The target was PRTRC system protein C from Tetragenococcus, possibly a single domain of it.

Target sequence: MTKLKYGETTLPVGDNVTEEDGKASLARICPELSNATSEVTYEDGEKVIEFKVQSGTKGAGRIVARYNGEDLTLPEGTTAEDAKKSLSVVYPELANASIPEGELIDGDIIYNFKVQSGTKGIIA

Starting minibinder: PSPPRKVLLKYAARLLDYKKEGIDFDKGDFDEVRRDLEKVGSPREVKKAMAHFVVVYNSFKAQ

Co-folded model of the target and the binder:
């Protein structure tokens, strides 16, 4: 068993998980890990992969879905259409939302989703 | 990372491990994610974190 470590978080994974795969997987949740360094150590014969983020380092621009004042960083390559579909599983009101234009703000692309108030049955 | 993010990191690692073993998440696995999130977040935080995880899962499966 191998362990992935990021800050105080330690995650058990199978022995065939590489540093690159581990970083990419965790970076989908914590985008600051995209540029992290990794160090391999062994503790009692177990491989430990520790990721370290350099303070103040900003990777390539992020893709952000914004809805109702909440920001959600999306994995690299996520389209606004894919984001809407996935978000609609949890926010059903977004199923009828228009796909917003991306806004470039400080290197990030922001998709600001909005639901039209009063659209009941959507009768033109 | 925040407590909801720590939960999501746990399941992102599990997704990776499952893929290496040829196993996929089923409904029970998604229910487990939600239940763990409910232990550390408000209903609004759980909704946001679940939305985040669904996006991550779909992106992961599409590669």
């Amino acid at each position: 068993m191998t362990k992935l470590k990021y800050g105080e978080t330690t995650l058990p994974v199978g022995d065939n998980v590489t540093e690159e795969d581990g970083k990419a997987s965790l970076a989908r949740i914590c985008p600051e890990l995209s540029n992290a360094t990794s160090e391999v150590t062994y503790e009692d014969g177990e491989k430990v992969i520790e990721f370290k983020v350099q303070s103040g380092t900003k990777g390539a621009g992020r893709i952000v879905a914004r809805y109702n004042g909440e920001d959600l960083t999306l994995p690299e390559g996520t389209t606004a259409e894919d984001a809407k579909k996935s978000l609609s599983v949890v926010y059903p009101e977004l199923a009828n939302a228009s796909i917003p234009e991306g806004e470039l703000i400080d290197g990030d692309i922001i998709y600001n989703f909005k639901v039209q108030s009063g659209t009941k049955g959507i009768i033109a | 990372p925040s407590p909801p993010r720590k939960v999501l990191l746990k399941y992102a690692a599990r997704l990776l491990d499952y893929k290496k073993e040829g196993i996929d998440f089923d409904k029970g696995d998604f229910d487990e994610v939600r239940r763990d999130l409910e232990k550390v977040g408000s209903p609004r935080e759980v909704k946001k974190a679940m939305a985040h995880f669904v996006v991550v899962y779909n992106s992961f499966k599409a590669q």

Every structure and outcome here came from a computed prediction, and none was measured in a laboratory.

## Round 1

The binder's arginine 5 went to lysine, leucine 9 to alanine and phenylalanine 60 to leucine, and predicted binding weakened sharply. No reliable complex emerged. Leu9 had nestled against target Leu26, Ile29 and Cys30, a hydrophobic patch that alanine may have been too small to cover. Arg5 had paired with target Glu32, while Phe60 had only grazed target Arg28.

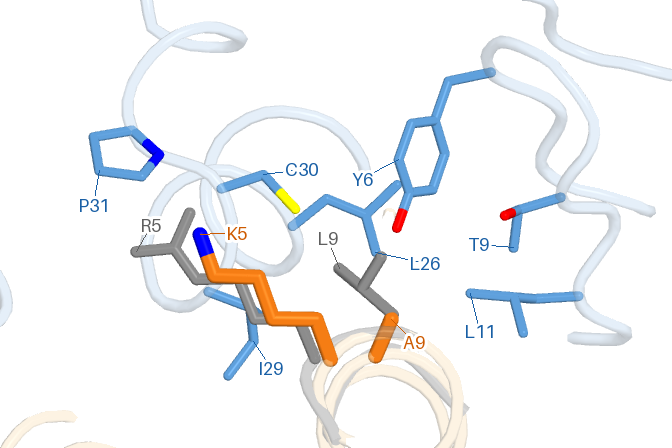
Leucine 9 to alanine and arginine 5 to lysine near target Leu26, Ile29 and Cys30, with old side chains gray, new ones orange and target residues blue. Each close-up shows one of several predicted models, with close polar atoms joined by dashes; only those that persist from model to model count as bonds in the text.

## Round 2

With alanine 13 to isoleucine, lysine 20 to asparagine and serine 59 to tryptophan, the modelled interface deteriorated badly. The binder's placement became uncertain. Ala13 had rested on target Leu11 and Ser59 on target Pro75, so larger side chains may have crowded them. Asparagine also lacked the charge behind Lys20's salt bridge to target Asp21.

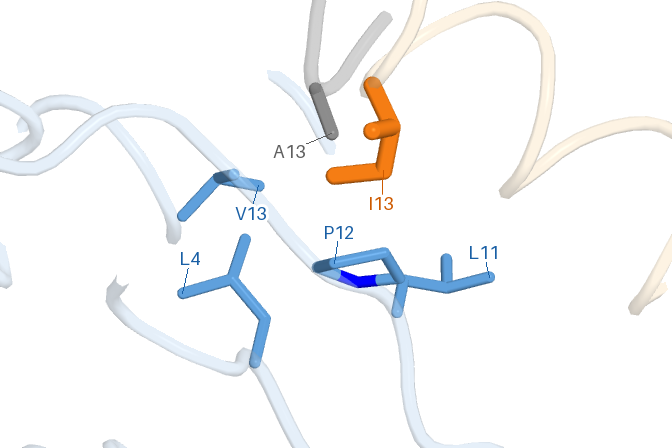
Alanine 13 to isoleucine beside target Leu11, Pro12 and Val13.

## Round 3

A single substitution, leucine 9 to lysine, was predicted to weaken binding severely. It left no trustworthy binding geometry. The likely reason was the cost of burying a charge against target Leu26, Ile29 and Cys30.

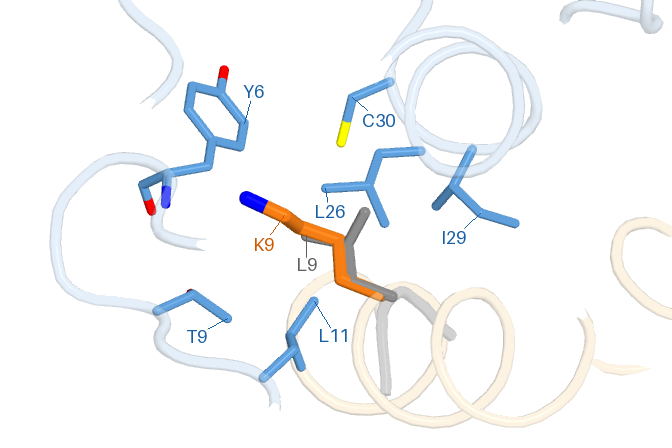
Leucine 9 to lysine, overlaid on the earlier design's pose, near target Leu26, Ile29 and Cys30.

## Round 4

Leucine 8 to methionine and leucine 16 to histidine made the modelled interface much worse. Again the binder could not be placed reliably. Leu8 had touched target Ile29, and Leu16 had lain across target Val17, Asp21 and Ser25. Flexible methionine or polar histidine might have fitted less snugly.

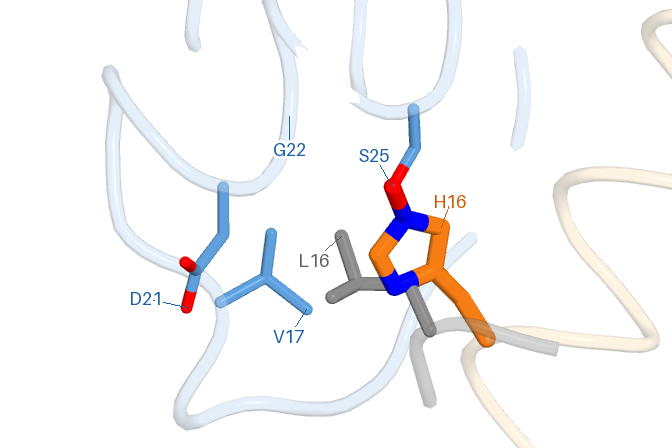
Leucine 16 to histidine near target Val17, Asp21 and Ser25.

## Round 5

Aspartate 17 to asparagine, together with lysine 48 to arginine, was predicted to strengthen binding. This became the parent sequence. Asn17 kept aspartate's contact with target Val13 and its hydrogen bond to the Gly14 backbone, and added a bond to the Pro12 backbone. Unlike a carboxylate, its amide could donate to a backbone carbonyl. Arg48, on the third helix, preserved lysine's salt bridge to target Glu70 and bond to the Asp71 backbone. The new bond was a plausible explanation, but neither substitution was tested alone.

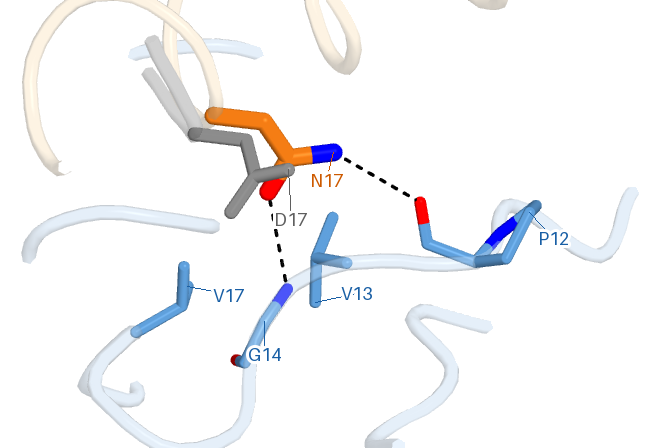
Aspartate 17 to asparagine beside target Pro12, Val13 and Gly14.

## Round 6

Lysine 20 to alanine and valine 56 to histidine brought a large drop in predicted binding. Ala20 gave up the salt bridge to target Asp21. His56 kept valine's contacts with target Arg28 and Ile29 and also reached Ser25, while binder Ala12 lost its hold on Ser25 and Ile29. The bulkier ring may have nudged the first helix away.

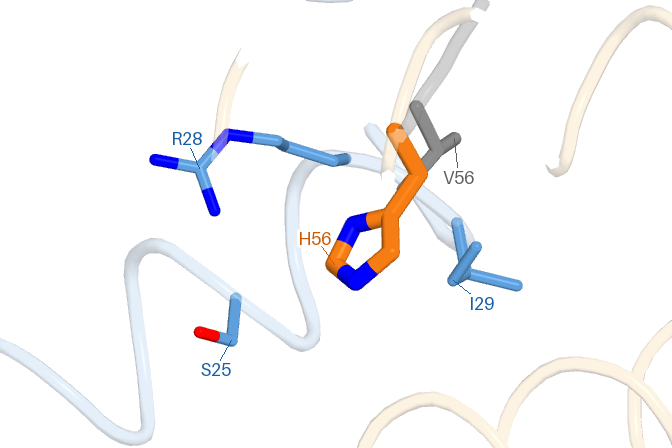
Valine 56 to histidine among target Ser25, Arg28 and Ile29.

## Round 7

The modelled interface deteriorated greatly with arginine 5 to valine, leucine 9 to valine and arginine 44 to tyrosine. No dependable arrangement remained. In the parent sequence, Arg44 had paired with target Glu70 and bonded to the Asn68 backbone. Losing its charge could have mattered, as could shortening the hydrophobic side chain at position 9.

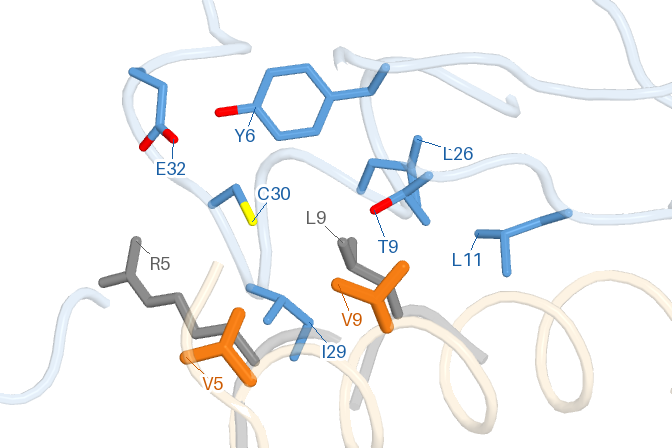
Leucine 9 and arginine 5, each to valine, near target Leu26, Ile29, Cys30 and Glu32.

## Round 8

On its own, lysine 20 to leucine was predicted to weaken binding. Leucine still touched target Asn16 but lost Val17 and the salt bridge to Asp21. Either the lost contacts or the poor match of a large hydrophobic group to this polar spot could have been responsible.

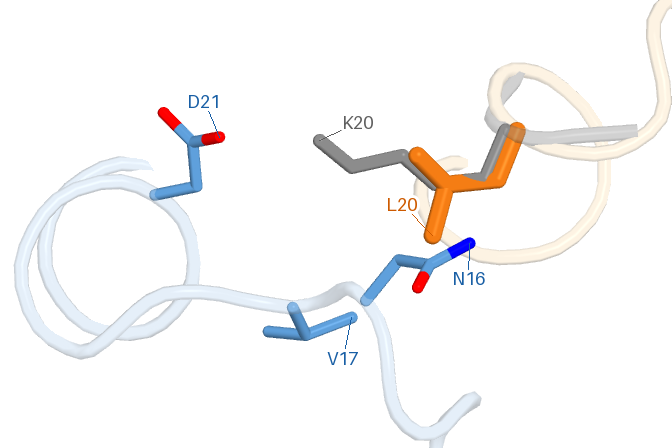
Lysine 20 to leucine near target Asn16, Val17 and Asp21.

## Round 9

Leucine 9 to valine, alanine 12 to glutamate and lysine 20 to valine left predicted binding far weaker. The complex was too uncertain to yield contacts. Ala12 had sat close against target Ser25 and Ile29, probably with little room for a long, charged side chain, though either valine could also have contributed.

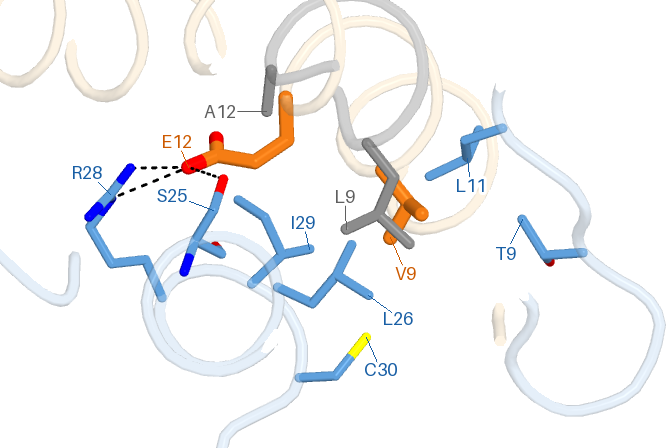
Leucine 9 to valine and alanine 12 to glutamate near target Ser25, Leu26 and Ile29.

## Round 10

After lysine 6 to valine, asparagine 17 to tyrosine and valine 54 to alanine, the modelled interface was far poorer. The binder found no convincing position. Lys6 had only brushed target Thr9, but Asn17 had bonded to the target backbone and Val54 had leaned on target Ser86 and Val89, making those two the likelier losses.

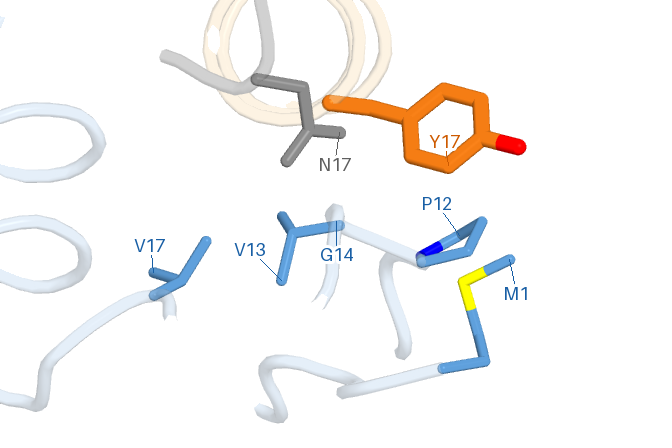
Asparagine 17 to tyrosine beside target Pro12, Val13 and Gly14.

## Round 11

Leucine 9 to isoleucine, lysine 47 to arginine and methionine 50 to arginine weakened predicted binding. Ile9 gained target Thr9 and Leu11 but lost Cys30, and binder Ala12 slipped off target Ile29. Arg47 stayed against target Val90 and Tyr91, adding a bond to the Val90 backbone, while position 50 remained peripheral. Isoleucine's different branching may have unsettled the first helix.

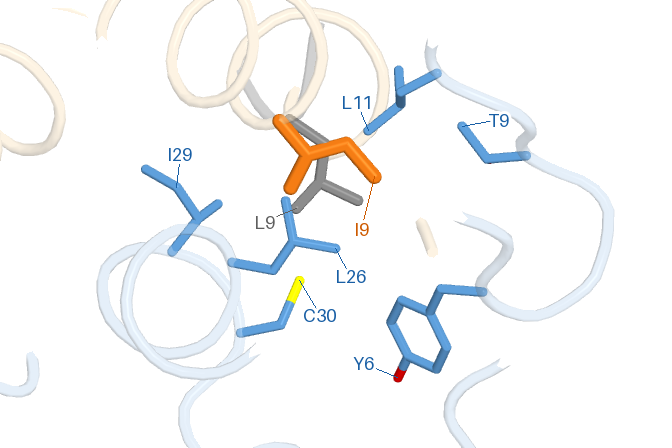
Leucine 9 to isoleucine among target Thr9, Leu11, Leu26, Ile29 and Cys30.

## Round 12

Arginine 5 to glutamate improved the modelled interface and was carried into the parent sequence. The salt bridge to target Glu32 disappeared, and Glu5 only skimmed target Ile29, so the contacts did not explain the gain. Glutamate near a helix's amino terminus often stabilizes it, which may have helped.

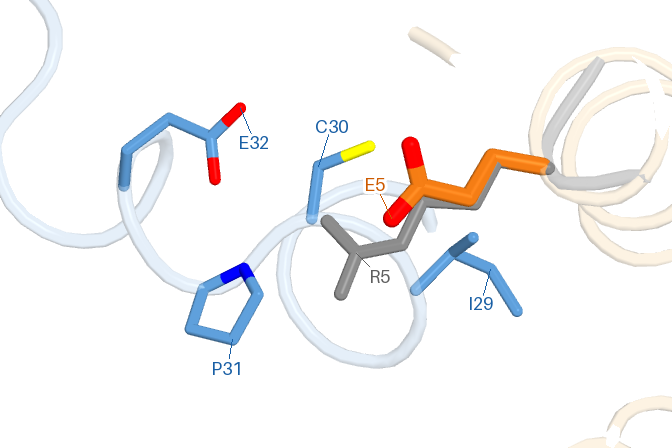
Arginine 5 to glutamate near target Ile29, Cys30 and Glu32.

## Round 13

Proline 1 to glutamine left predicted binding essentially unchanged, and it was not kept. Glutamine still touched target Tyr6 and bonded to its backbone, but lost proline's contact with target Cys30, apparently an even trade.

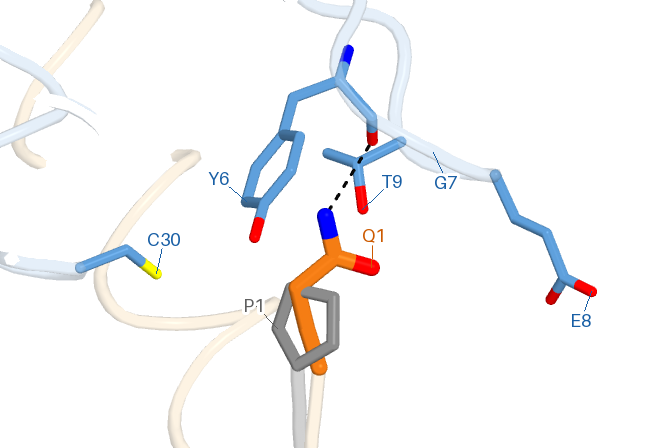
Proline 1 to glutamine near target Tyr6, Thr9 and Cys30.

## Round 14

With proline 1 to leucine, glutamate 5 to leucine and alanine 51 to glutamine, predicted binding fell steeply. Leu1 kept target Tyr6 but lost Cys30, and Leu5 remained marginal. Gln51 held alanine's contacts with target Val90 and Tyr91 and added a hydrogen bond to Tyr91, yet binder Arg44 lost both target Asn68 and Glu70. The larger residue at 51 may have shifted the third helix.

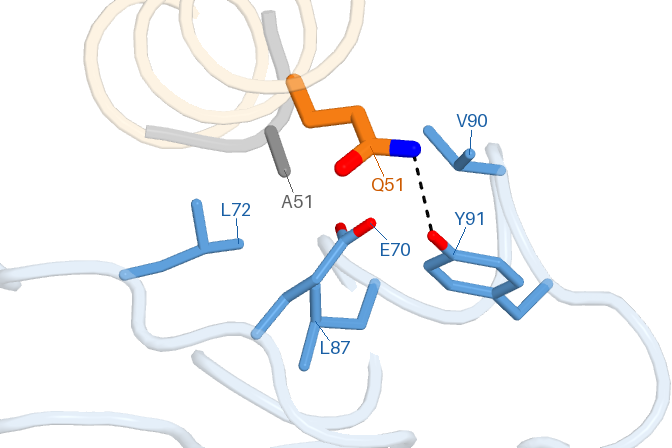
Alanine 51 to glutamine near target Glu70, Val90 and Tyr91.

## Round 15

Proline 1 to glutamine, proline 3 to alanine and lysine 20 to alanine were together predicted to strengthen binding. All three entered the parent sequence. Gln1 bonded to the target's Tyr6 backbone and Thr9, binder Lys6 formed a salt bridge with target Glu8, and binder Leu9 reached target Thr9. Meanwhile, Ala20 lost target Val17 and Asp21, as did binder Leu16.

Position 3 made no lasting contact before or after. Since Gln1 alone had been neutral, the alanines presumably mattered, perhaps by letting the first helix settle differently. Lysine's salt bridge to target Asp21 was dispensable in this setting.

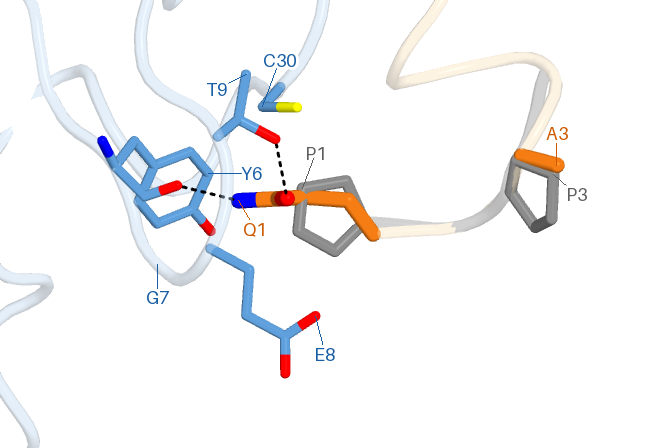
Proline 1 to glutamine and proline 3 to alanine near target Tyr6, Glu8 and Thr9.

## Round 16

Glutamate 5 to arginine, asparagine 17 to phenylalanine and glycine 28 to leucine caused the modelled interface to deteriorate markedly. Arg5 regained target Glu32, but Phe17 merely rested on target Gly14, without asparagine's backbone bonds. Binder Lys6 also lost target Glu8. Position 28, on the second helix, stayed off the interface. The missing backbone bonds were a likely cost, alongside the reversal of an earlier gain at position 5.

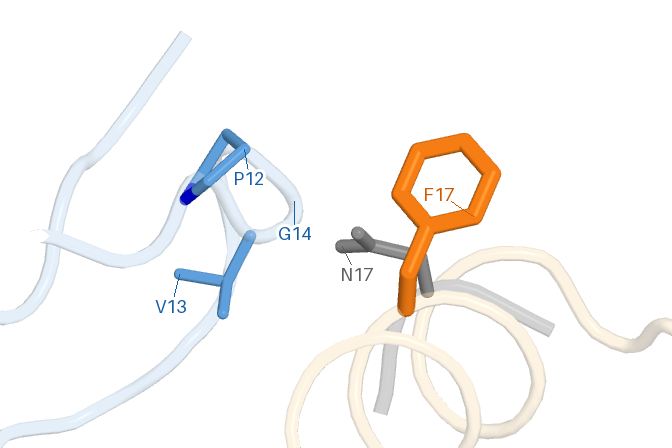
Asparagine 17 to phenylalanine beside target Pro12, Val13 and Gly14.

## Round 17

Valine 54 to alanine and glutamine 63 to glutamate were predicted to weaken binding greatly. Ala54 lost target Val89 and scarcely reached Ser86. Glu63 turned a hydrogen bond with target Arg28 into a salt bridge, while binder Lys6 and Leu9 lost target Glu8 and Thr9, respectively. Lost packing at 54 may have outweighed the new charge pair.

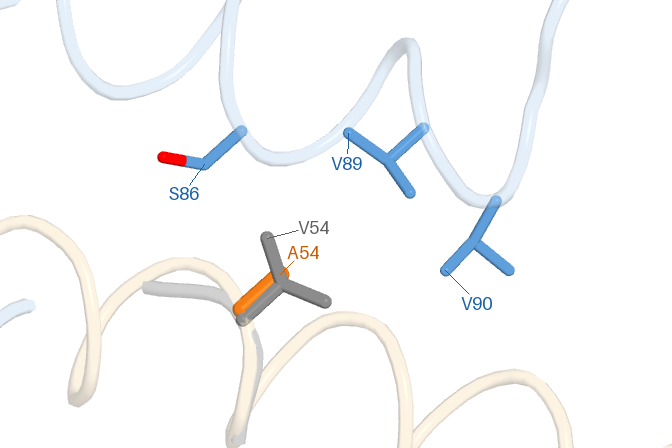
Valine 54 to alanine near target Ser86, Val89 and Val90.

## The resulting design

The best design came from round 15, with a confidently modelled interface and far stronger predicted binding than the start. It carried Gln1, Ala3, Glu5, Asn17, Ala20 and Arg48.

Final sequence: QSAPEKVLLKYAARLLNYKAEGIDFDKGDFDEVRRDLEKVGSPREVKRAMAHFVVVYNSFKAQ

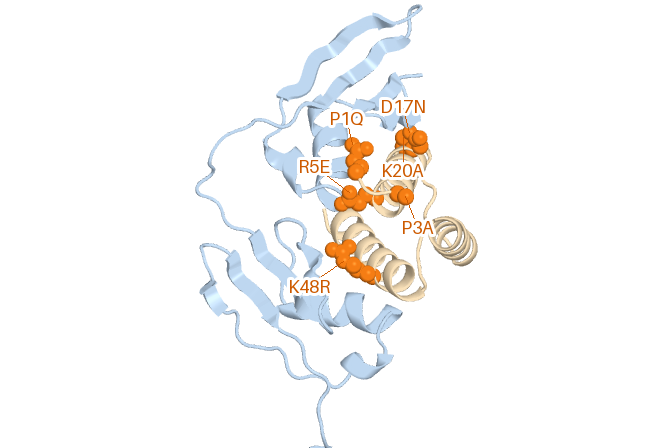
The final complex, with the target pale blue, the binder pale orange and side chains differing from the start as orange spheres.

The predictions favored a binder whose first and third helices met around target Ile29, using Leu8, Leu9, Ala12, His52 and Val56. Leucine suited position 9, and every variant replacing it fared worse, though only lysine was tested alone. The third helix also laid Val54 and Val55 against target Ser86 and its surroundings.

Around that core, the models favored an amide at binder position 17 for the target's Pro12 and Gly14 backbone, and positive charges at 44 and 48 for target Glu70. At the first helix's start, they favored Glu5 and accommodated Gln1, with Lys6 facing target Glu8.

They argued against a charge at binder position 9 and leucine at 20. More tentatively, since those substitutions came in groups, they disfavored added bulk at 12, 13, 51, 56 and 59, aromatic rings at 17, and a smaller residue at 54. An extra salt bridge or hydrogen bond did not reliably improve predicted binding when nearby packing was lost.